# Fitting a helical minibinder to a Flavobacterium OmpA family protein

Exposed aromatic rings, charged side chains and open loop backbone lay close together at this site on an OmpA family protein from Flavobacterium sp. The chemical problem was to cover the greasy surface without leaving nearby polar groups short of partners, using a two-helix binder of 67 residues. Structures and outcomes alike were computational, with a prediction rather than an experiment settling each comparison.

Target sequence: MLRKISILFILICGVELSAQEQISFYFDSNKFELNKKETNKLNQWILTNNNNKIVAIHGFTDEDGTTGFNDTLARKRVDFVYGIVKDQIKIRDDFKTLSFGEKFQQSANKAENRKVTVYY

Starting binder: EEEEEEEEEIREKLYDISQIWTEIFLSALANQYERNGGSPNYREDVRELIREFMKYYLDSVLAILQQ

Computed backbone of the complex, before any changes:
């Protein structure tokens, strides 16, 4: 019998060979709106990807602050990006947004964790 | 014929969320290794990471199956 951890890990490794398309947009500390540089990046991405469908949007924070504050901040970041894209790019019928707050820190560099990732 | 199309659509959605979650998990695991790879608590830290990941991943799977 494969342990539950081993089964999950095998499934993840098997799926990695078909990497999902994604793009991330980064936020300043304690901000839920993109600065001008990142807003320009988002608008440029929209212009070049308007024929795609958005599958998911996920929001993250760095580790600083309380869990409750970070959960709210991540949601606001997701809502900001979604508000910009929802009328400009098609949304798939199984679309979900998730806000992880400080869960799943993906980088040792805090700035790289202050992000919203759009999957398409 | 309609049942076959629904099963294939469900499989595609499950495949897509599995790809999404694979990237999140692999990135978080690599970061955990960089931060704590030599720690005596590393195995438990990874178990906690997997536990948290499974919570979100299974919720996503169930949402697709219940649609």
């Amino acid at each position: 019998m494969l342990r539950k951890i081993s089964i999950l890990f095998i499934l993840i490794c098997g799926v990695e060979l078909s990497a999902q398309e994604q793009i991330s947009f980064y936020f300043d500390s304690n901000k839920f709106e993109l600065n001008k540089k990142e807003t320009n990046k988002l608008n440029q991405w929209i212009l070049t990807n308007n024929n795609n469908k958005i599958v998911a949007i996920h929001g993250f924070t760095d580790e600083d602050g309380t869990t409750g504050f970070n959960d709210t901040l991540a949601r606001k970041r997701v809502d900001f990006v979604y508000g910009i894209v929802k009328d400009q790019i098609k949304i798939r019928d199984d679309f979900k947004t998730l806000s992880f707050g400080e869960k799943f820190q993906q980088s040792a560099n805090k700035a790289e964790n202050r992000k919203v990732t759009v999957y398409y | 014929e309609e049942e076959e199309e629904e099963e294939e659509e469900i499989r595609e959605k499950l495949y897509d969320i599995s790809q999404i979650w694979t990237e999140i998990f692999l990135s978080a695991l690599a970061n955990q290794y960089e931060r704590n790879g030599g720690s005596p608590n590393y195995r438990e830290d990874v178990r906690e990471l997997i536990r948290e990941f499974m919570k979100y991943y299974l919720d996503s799977v169930l949402a697709i199956l219940q649609q």

In the starting model, the binder's first helix ran from target Arg92 and Asp93, past Leu98, Phe100 and Phe104, to Glu63 and the loop around Gln106. Its second helix lay against target Phe100, Lys103 and Phe104. Each mutant was compared with the template, meaning the best design up to that point. All edits were in the binder.

## The first helix and the aromatic patch

The mutant D16N, L26A came out behind in the prediction. Binder Asp16 had formed a salt bridge with target Arg92, whereas neutral Asn16 only grazed Arg92 and Gln20. The bridge from binder Lys13 to target Asp93 also disappeared, as did the packing of binder Gln19 on target Ser18. Position 26 had no lasting contact in either form, so lost charge pairing was the likelier cause, though the edits were not separated.

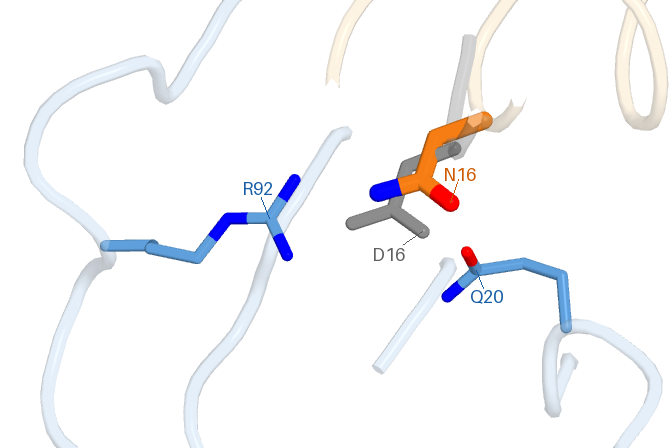
D16N near target Gln20 and Arg92, with the old side chain in gray, the new one in orange and target residues in blue. Only one of the repeated predictions is pictured each time, with dashes for its possible hydrogen bonds; the description keeps to bonds found in a majority of the models.

With W21F and S60T, the modelled interaction got stronger. Binder Phe21 covered target Leu98 and Phe100 as tryptophan had, and Thr60 brushed target Lys96 as well as Leu98. Binder Ile24 gained packing on target Phe100, while Gln19 lost its packing on target Ser18. The smaller ring may have let the helix settle better, but either edit could have contributed. Both entered the template.

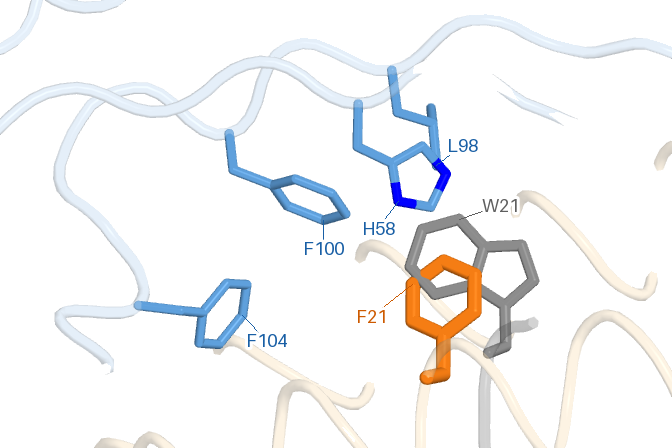
W21F beside target His58, Leu98, Phe100 and Phe104.

K13N with I24N scored far below the template, and no reliable bound arrangement emerged. Binder Lys13 had paired with target Asp93 and rested on Asp94, while Ile24 had nestled among target Phe60, Phe100 and Phe104. Asparagine offered neither a positive charge nor a greasy surface, so either loss might have been enough.

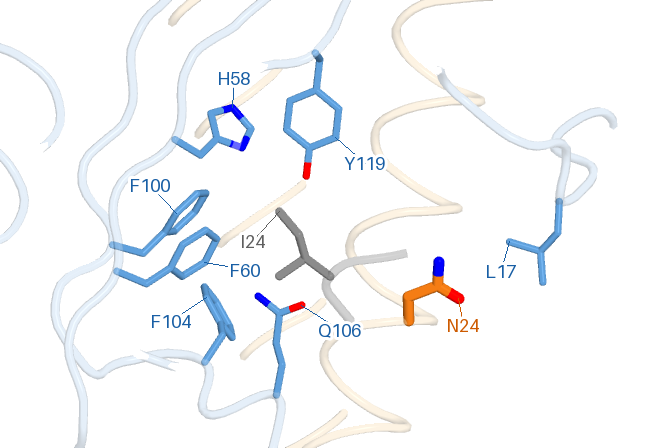
I24N, overlaid on the template's pose, among target Phe60, Phe100 and Phe104.

E7R and Y56G together were predicted to be severely damaging, leaving the binder's placement uncertain. Binder Glu7 had only skimmed target Arg3, but Tyr56, on the second helix, had lain against target Phe100, Lys103 and Phe104. Glycine removes that ring and tends to destabilize helices, making it the stronger suspect, although Arg7 could also have repelled target Arg3.

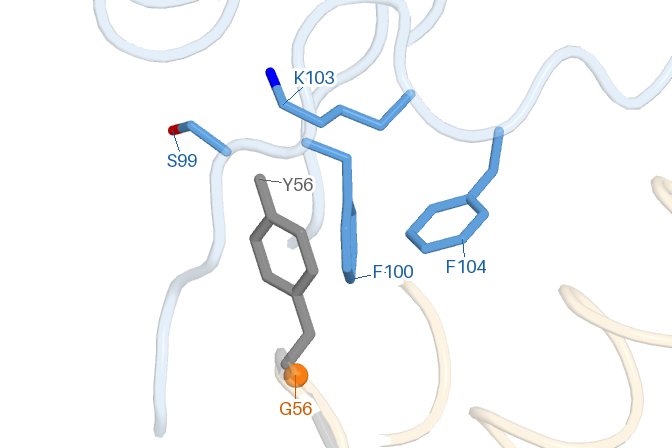
Y56G, superimposed on the template's pose, near target Phe100, Lys103 and Phe104.

## Along the length of the first helix

R35F alone was predicted to diminish binding greatly. Binder Arg35 had made a salt bridge with target Glu63, and phenylalanine found no stable contact in its place. This end of the helix apparently depended on a charged partner for the carboxylate, which a ring could not supply.

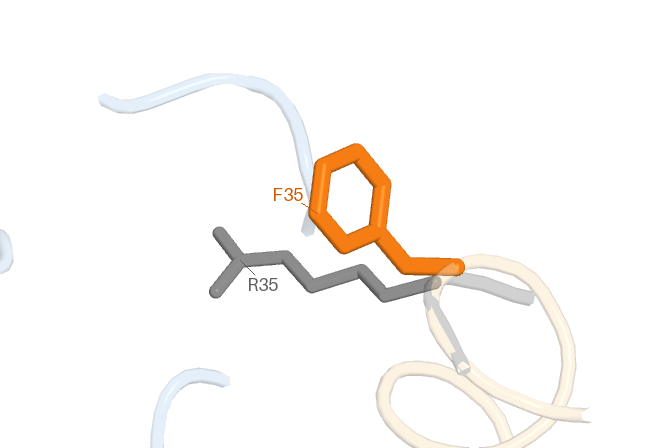
R35F, with the previous binder overlaid on the new pose and no target residue near enough to draw.

The mutant carrying S27D and A28S fell far behind in the prediction and could not be placed with confidence. Binder Ser27 had sat against target Gln106, and Ala28 against target Phe104. A charge beside the loop or a hydroxyl against the ring could each have been costly, since both give up water when buried.

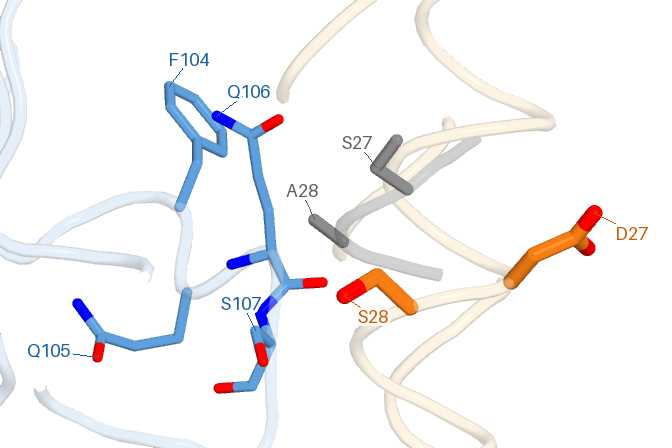
S27D and A28S, laid onto the template's pose, beside target Phe104, Gln105, Gln106 and Ser107.

For R11M with F21I, the modelled interaction was much weaker. Binder Met11 reached target Phe9, where arginine had made no regular contact, but Ile21 lost the hold that phenylalanine had on target Leu98 and Phe100. Both tryptophan and phenylalanine had spanned that surface, suggesting that isoleucine was too short or wrongly shaped, though Met11 may have shared the blame.

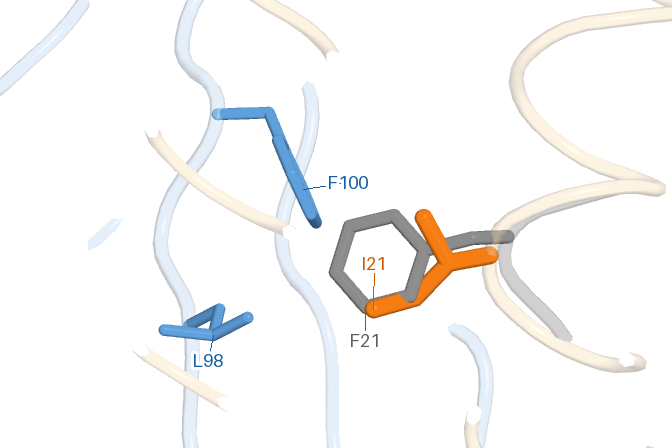
F21I opposite target Leu98 and Phe100.

Y15R plus A28N scored far below the template, with no dependable model of the complex. Binder Tyr15 had lightly touched target Gly14 and Val15, and Ala28 had abutted target Phe104. Both mutants that made position 28 larger and more polar had now fared badly. Each had a second edit, however, and here arginine beside a hydrophobic target segment was another possible cause.

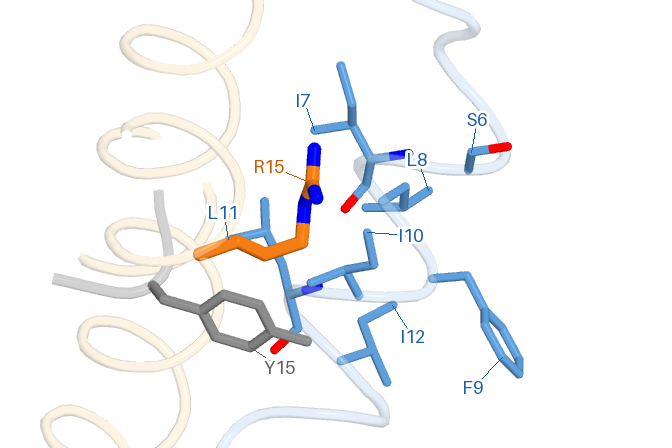
Y15R, placed on the template's pose, alongside target residues Ser6 to Ile12.

E1S with S18A was predicted to boost binding. Binder position 1 stayed clear of the target. Ser18 had made glancing contact with target Leu11 and Val15, whereas Ala18 packed on target Ile10. Alanine favors helices and suits a greasy neighbor, so it was the more plausible contributor, though it was not tested alone. Both edits were carried forward.

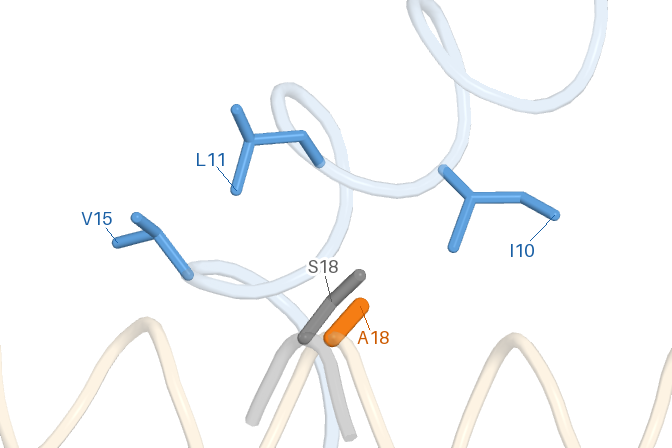
S18A near target Ile10, Leu11 and Val15.

S27D by itself came out far behind in the prediction. Binder Asp27 still packed on target Gln106, as serine had, so the contacts did not explain the drop. A partly buried carboxylate, or aspartate's poor fit within a helix, might have. This edit could thus have accounted for the earlier S27D, A28S result, leaving the effect of A28S unknown.

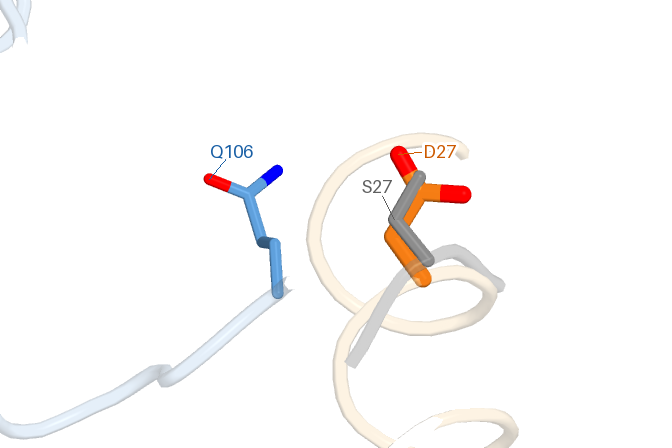
S27D next to target Gln106.

I24W was predicted to be highly damaging, and the binder lost any well-defined position. Binder Ile24 had fitted against target Phe100 and Phe104. Tryptophan is also hydrophobic, so the trouble was probably its bulk in a confined space.

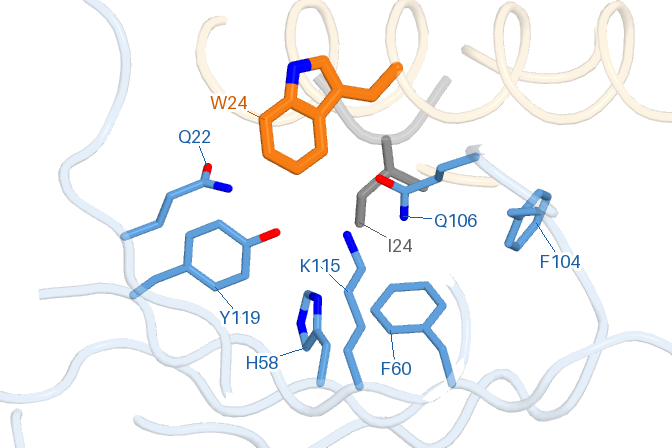
I24W, overlaid on the template's pose, among target His58, Phe60, Phe104, Gln106 and Tyr119.

## The second helix and the neighboring core

The single edit A63D came out ahead in the prediction and joined the template. Binder Ala63 had made no sustained contact, while Asp63 formed a salt bridge with target Lys96. The gain most likely came from this new charge pair at the rim, where a carboxylate could stay partly hydrated.

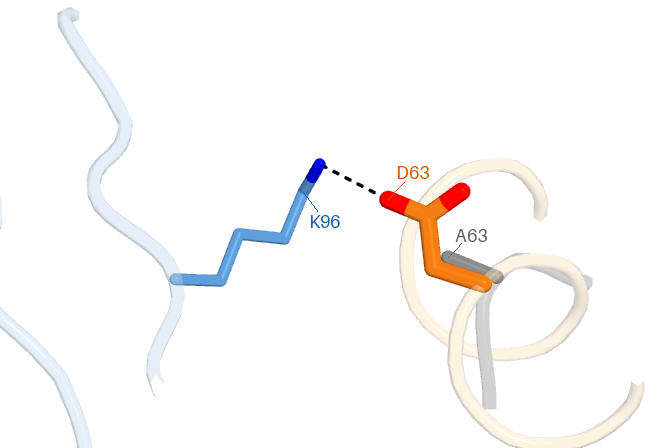
A63D beside target Lys96.

I24L with F53V was predicted to be tolerated, scoring about level with the template. Binder Leu24 kept target Phe100 and Phe104 and also reached Phe60 and Gln106. Val53 still touched target Phe104, and binder Tyr56 gained target Leu98. The extra contacts brought no net benefit, and the template stayed unchanged.

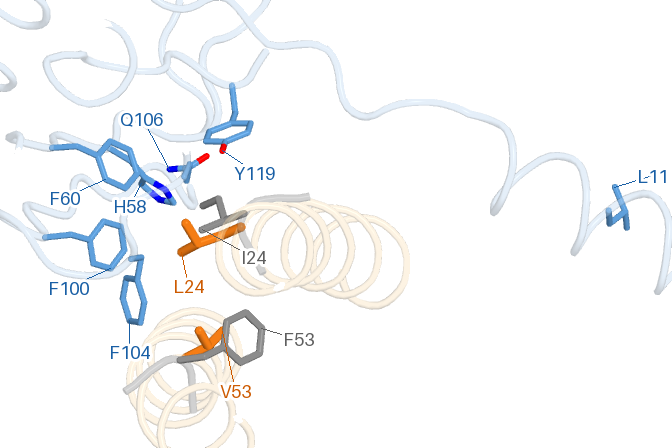
I24L and F53V with target Phe60, Phe100, Phe104 and Gln106.

Pairing I24L with L49I left the modelled interaction essentially unchanged. Binder Leu24 made the same wider contacts, Ile49 met target Phe104 as leucine had, and binder Thr22 picked up target Leu17. These similarly sized aliphatic residues seemed interchangeable, although opposing effects could have cancelled. Neither edit was kept.

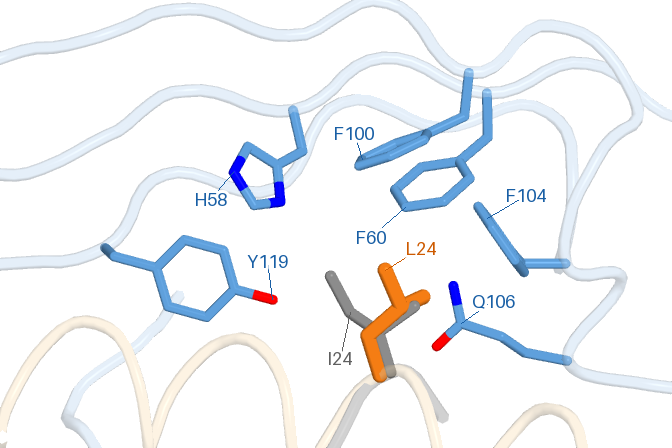
I24L among target Phe60, Phe100, Phe104 and Gln106.

## Polar contacts flanking the core

K13L scored far below the template and yielded no trustworthy placement. Binder Lys13 had bridged to target Asp93 and leaned on Asp94, and leucine put an uncharged hydrocarbon beside those carboxylates. This suggested that the charge mattered, and that its loss could also have explained the K13N, I24N result.

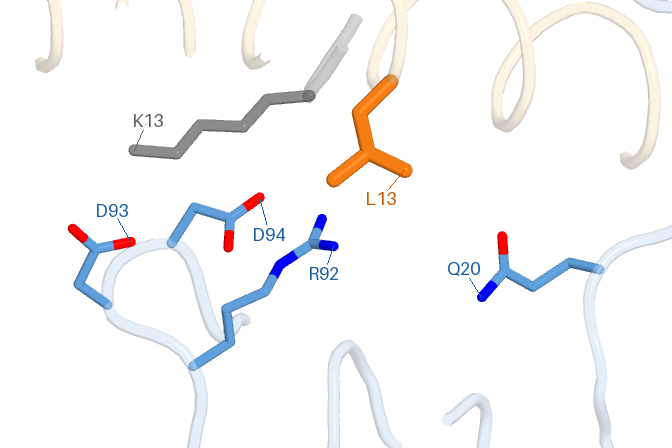
K13L, superimposed on the template's pose, near target Arg92, Asp93 and Asp94.

Combining I24L with S27N was predicted to diminish binding. Binder Leu24 again touched target Phe60, Phe100, Phe104 and Gln106, while Asn27 added a hydrogen bond to the packing that serine had made on target Gln106. Because I24L had appeared in two neutral mutants, suspicion fell on Asn27. Aspartate and asparagine are both larger than serine, so crowding or helix strain may have outweighed the new bond.

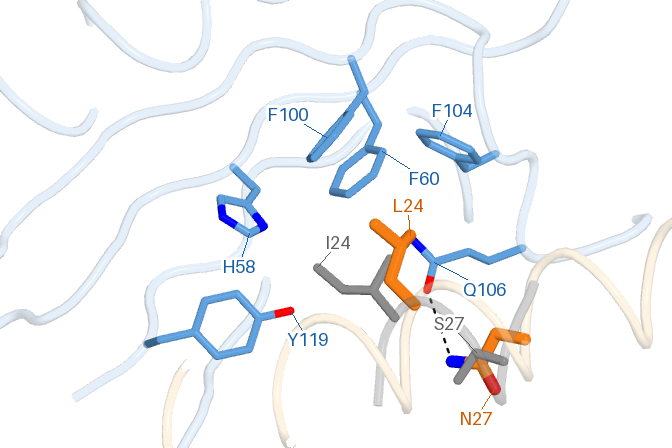
I24L and S27N near target Phe60, Phe100, Phe104 and Gln106.

## What the target wanted

The best design carried E1S, S18A, W21F, S60T and A63D. It scored far above the starting binder in the prediction, with a confidently modelled interface.

Final binder: SEEEEEEEEIREKLYDIAQIFTEIFLSALANQYERNGGSPNYREDVRELIREFMKYYLDTVLDILQQ

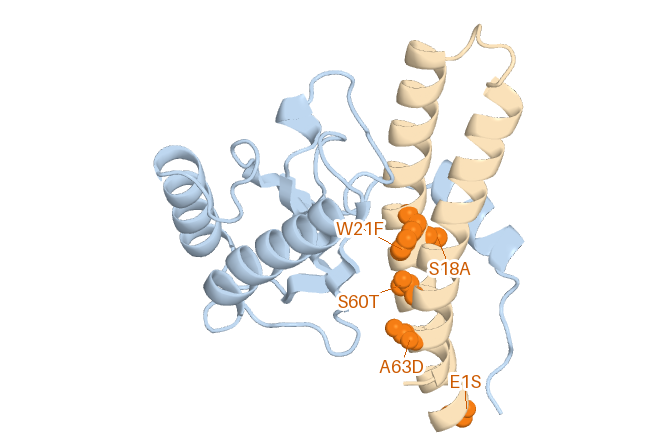
The final complex, with the target in pale blue, the binder in pale orange and side chains that differ from the start as orange spheres.

The predictions favored a closely fitted hydrophobic center over target Leu98, Phe100 and Phe104. On the binder, that meant isoleucine or leucine at 24 and, on evidence from paired edits, rings at 21 and 56 and alanine at 28. Positions 49 and 53 accepted other hydrophobic side chains. Alanine at 18, facing target Ile10, and threonine at 60 each belonged to a favored pair.

Around that center, the predictions favored complementary charges: binder Lys13 to target Asp93, Arg35 to target Glu63, Asp63 to target Lys96 and, less certainly, Asp16 to target Arg92. Beside the target's Gln106 loop they preferred a small serine at binder 27, while binder Asn31, never varied, hydrogen-bonded to the backbone of target Gln105 and Ala108. They argued against trading the salt bridges for hydrophobic residues, forcing tryptophan into position 24, or putting aspartate, and probably asparagine, at 27.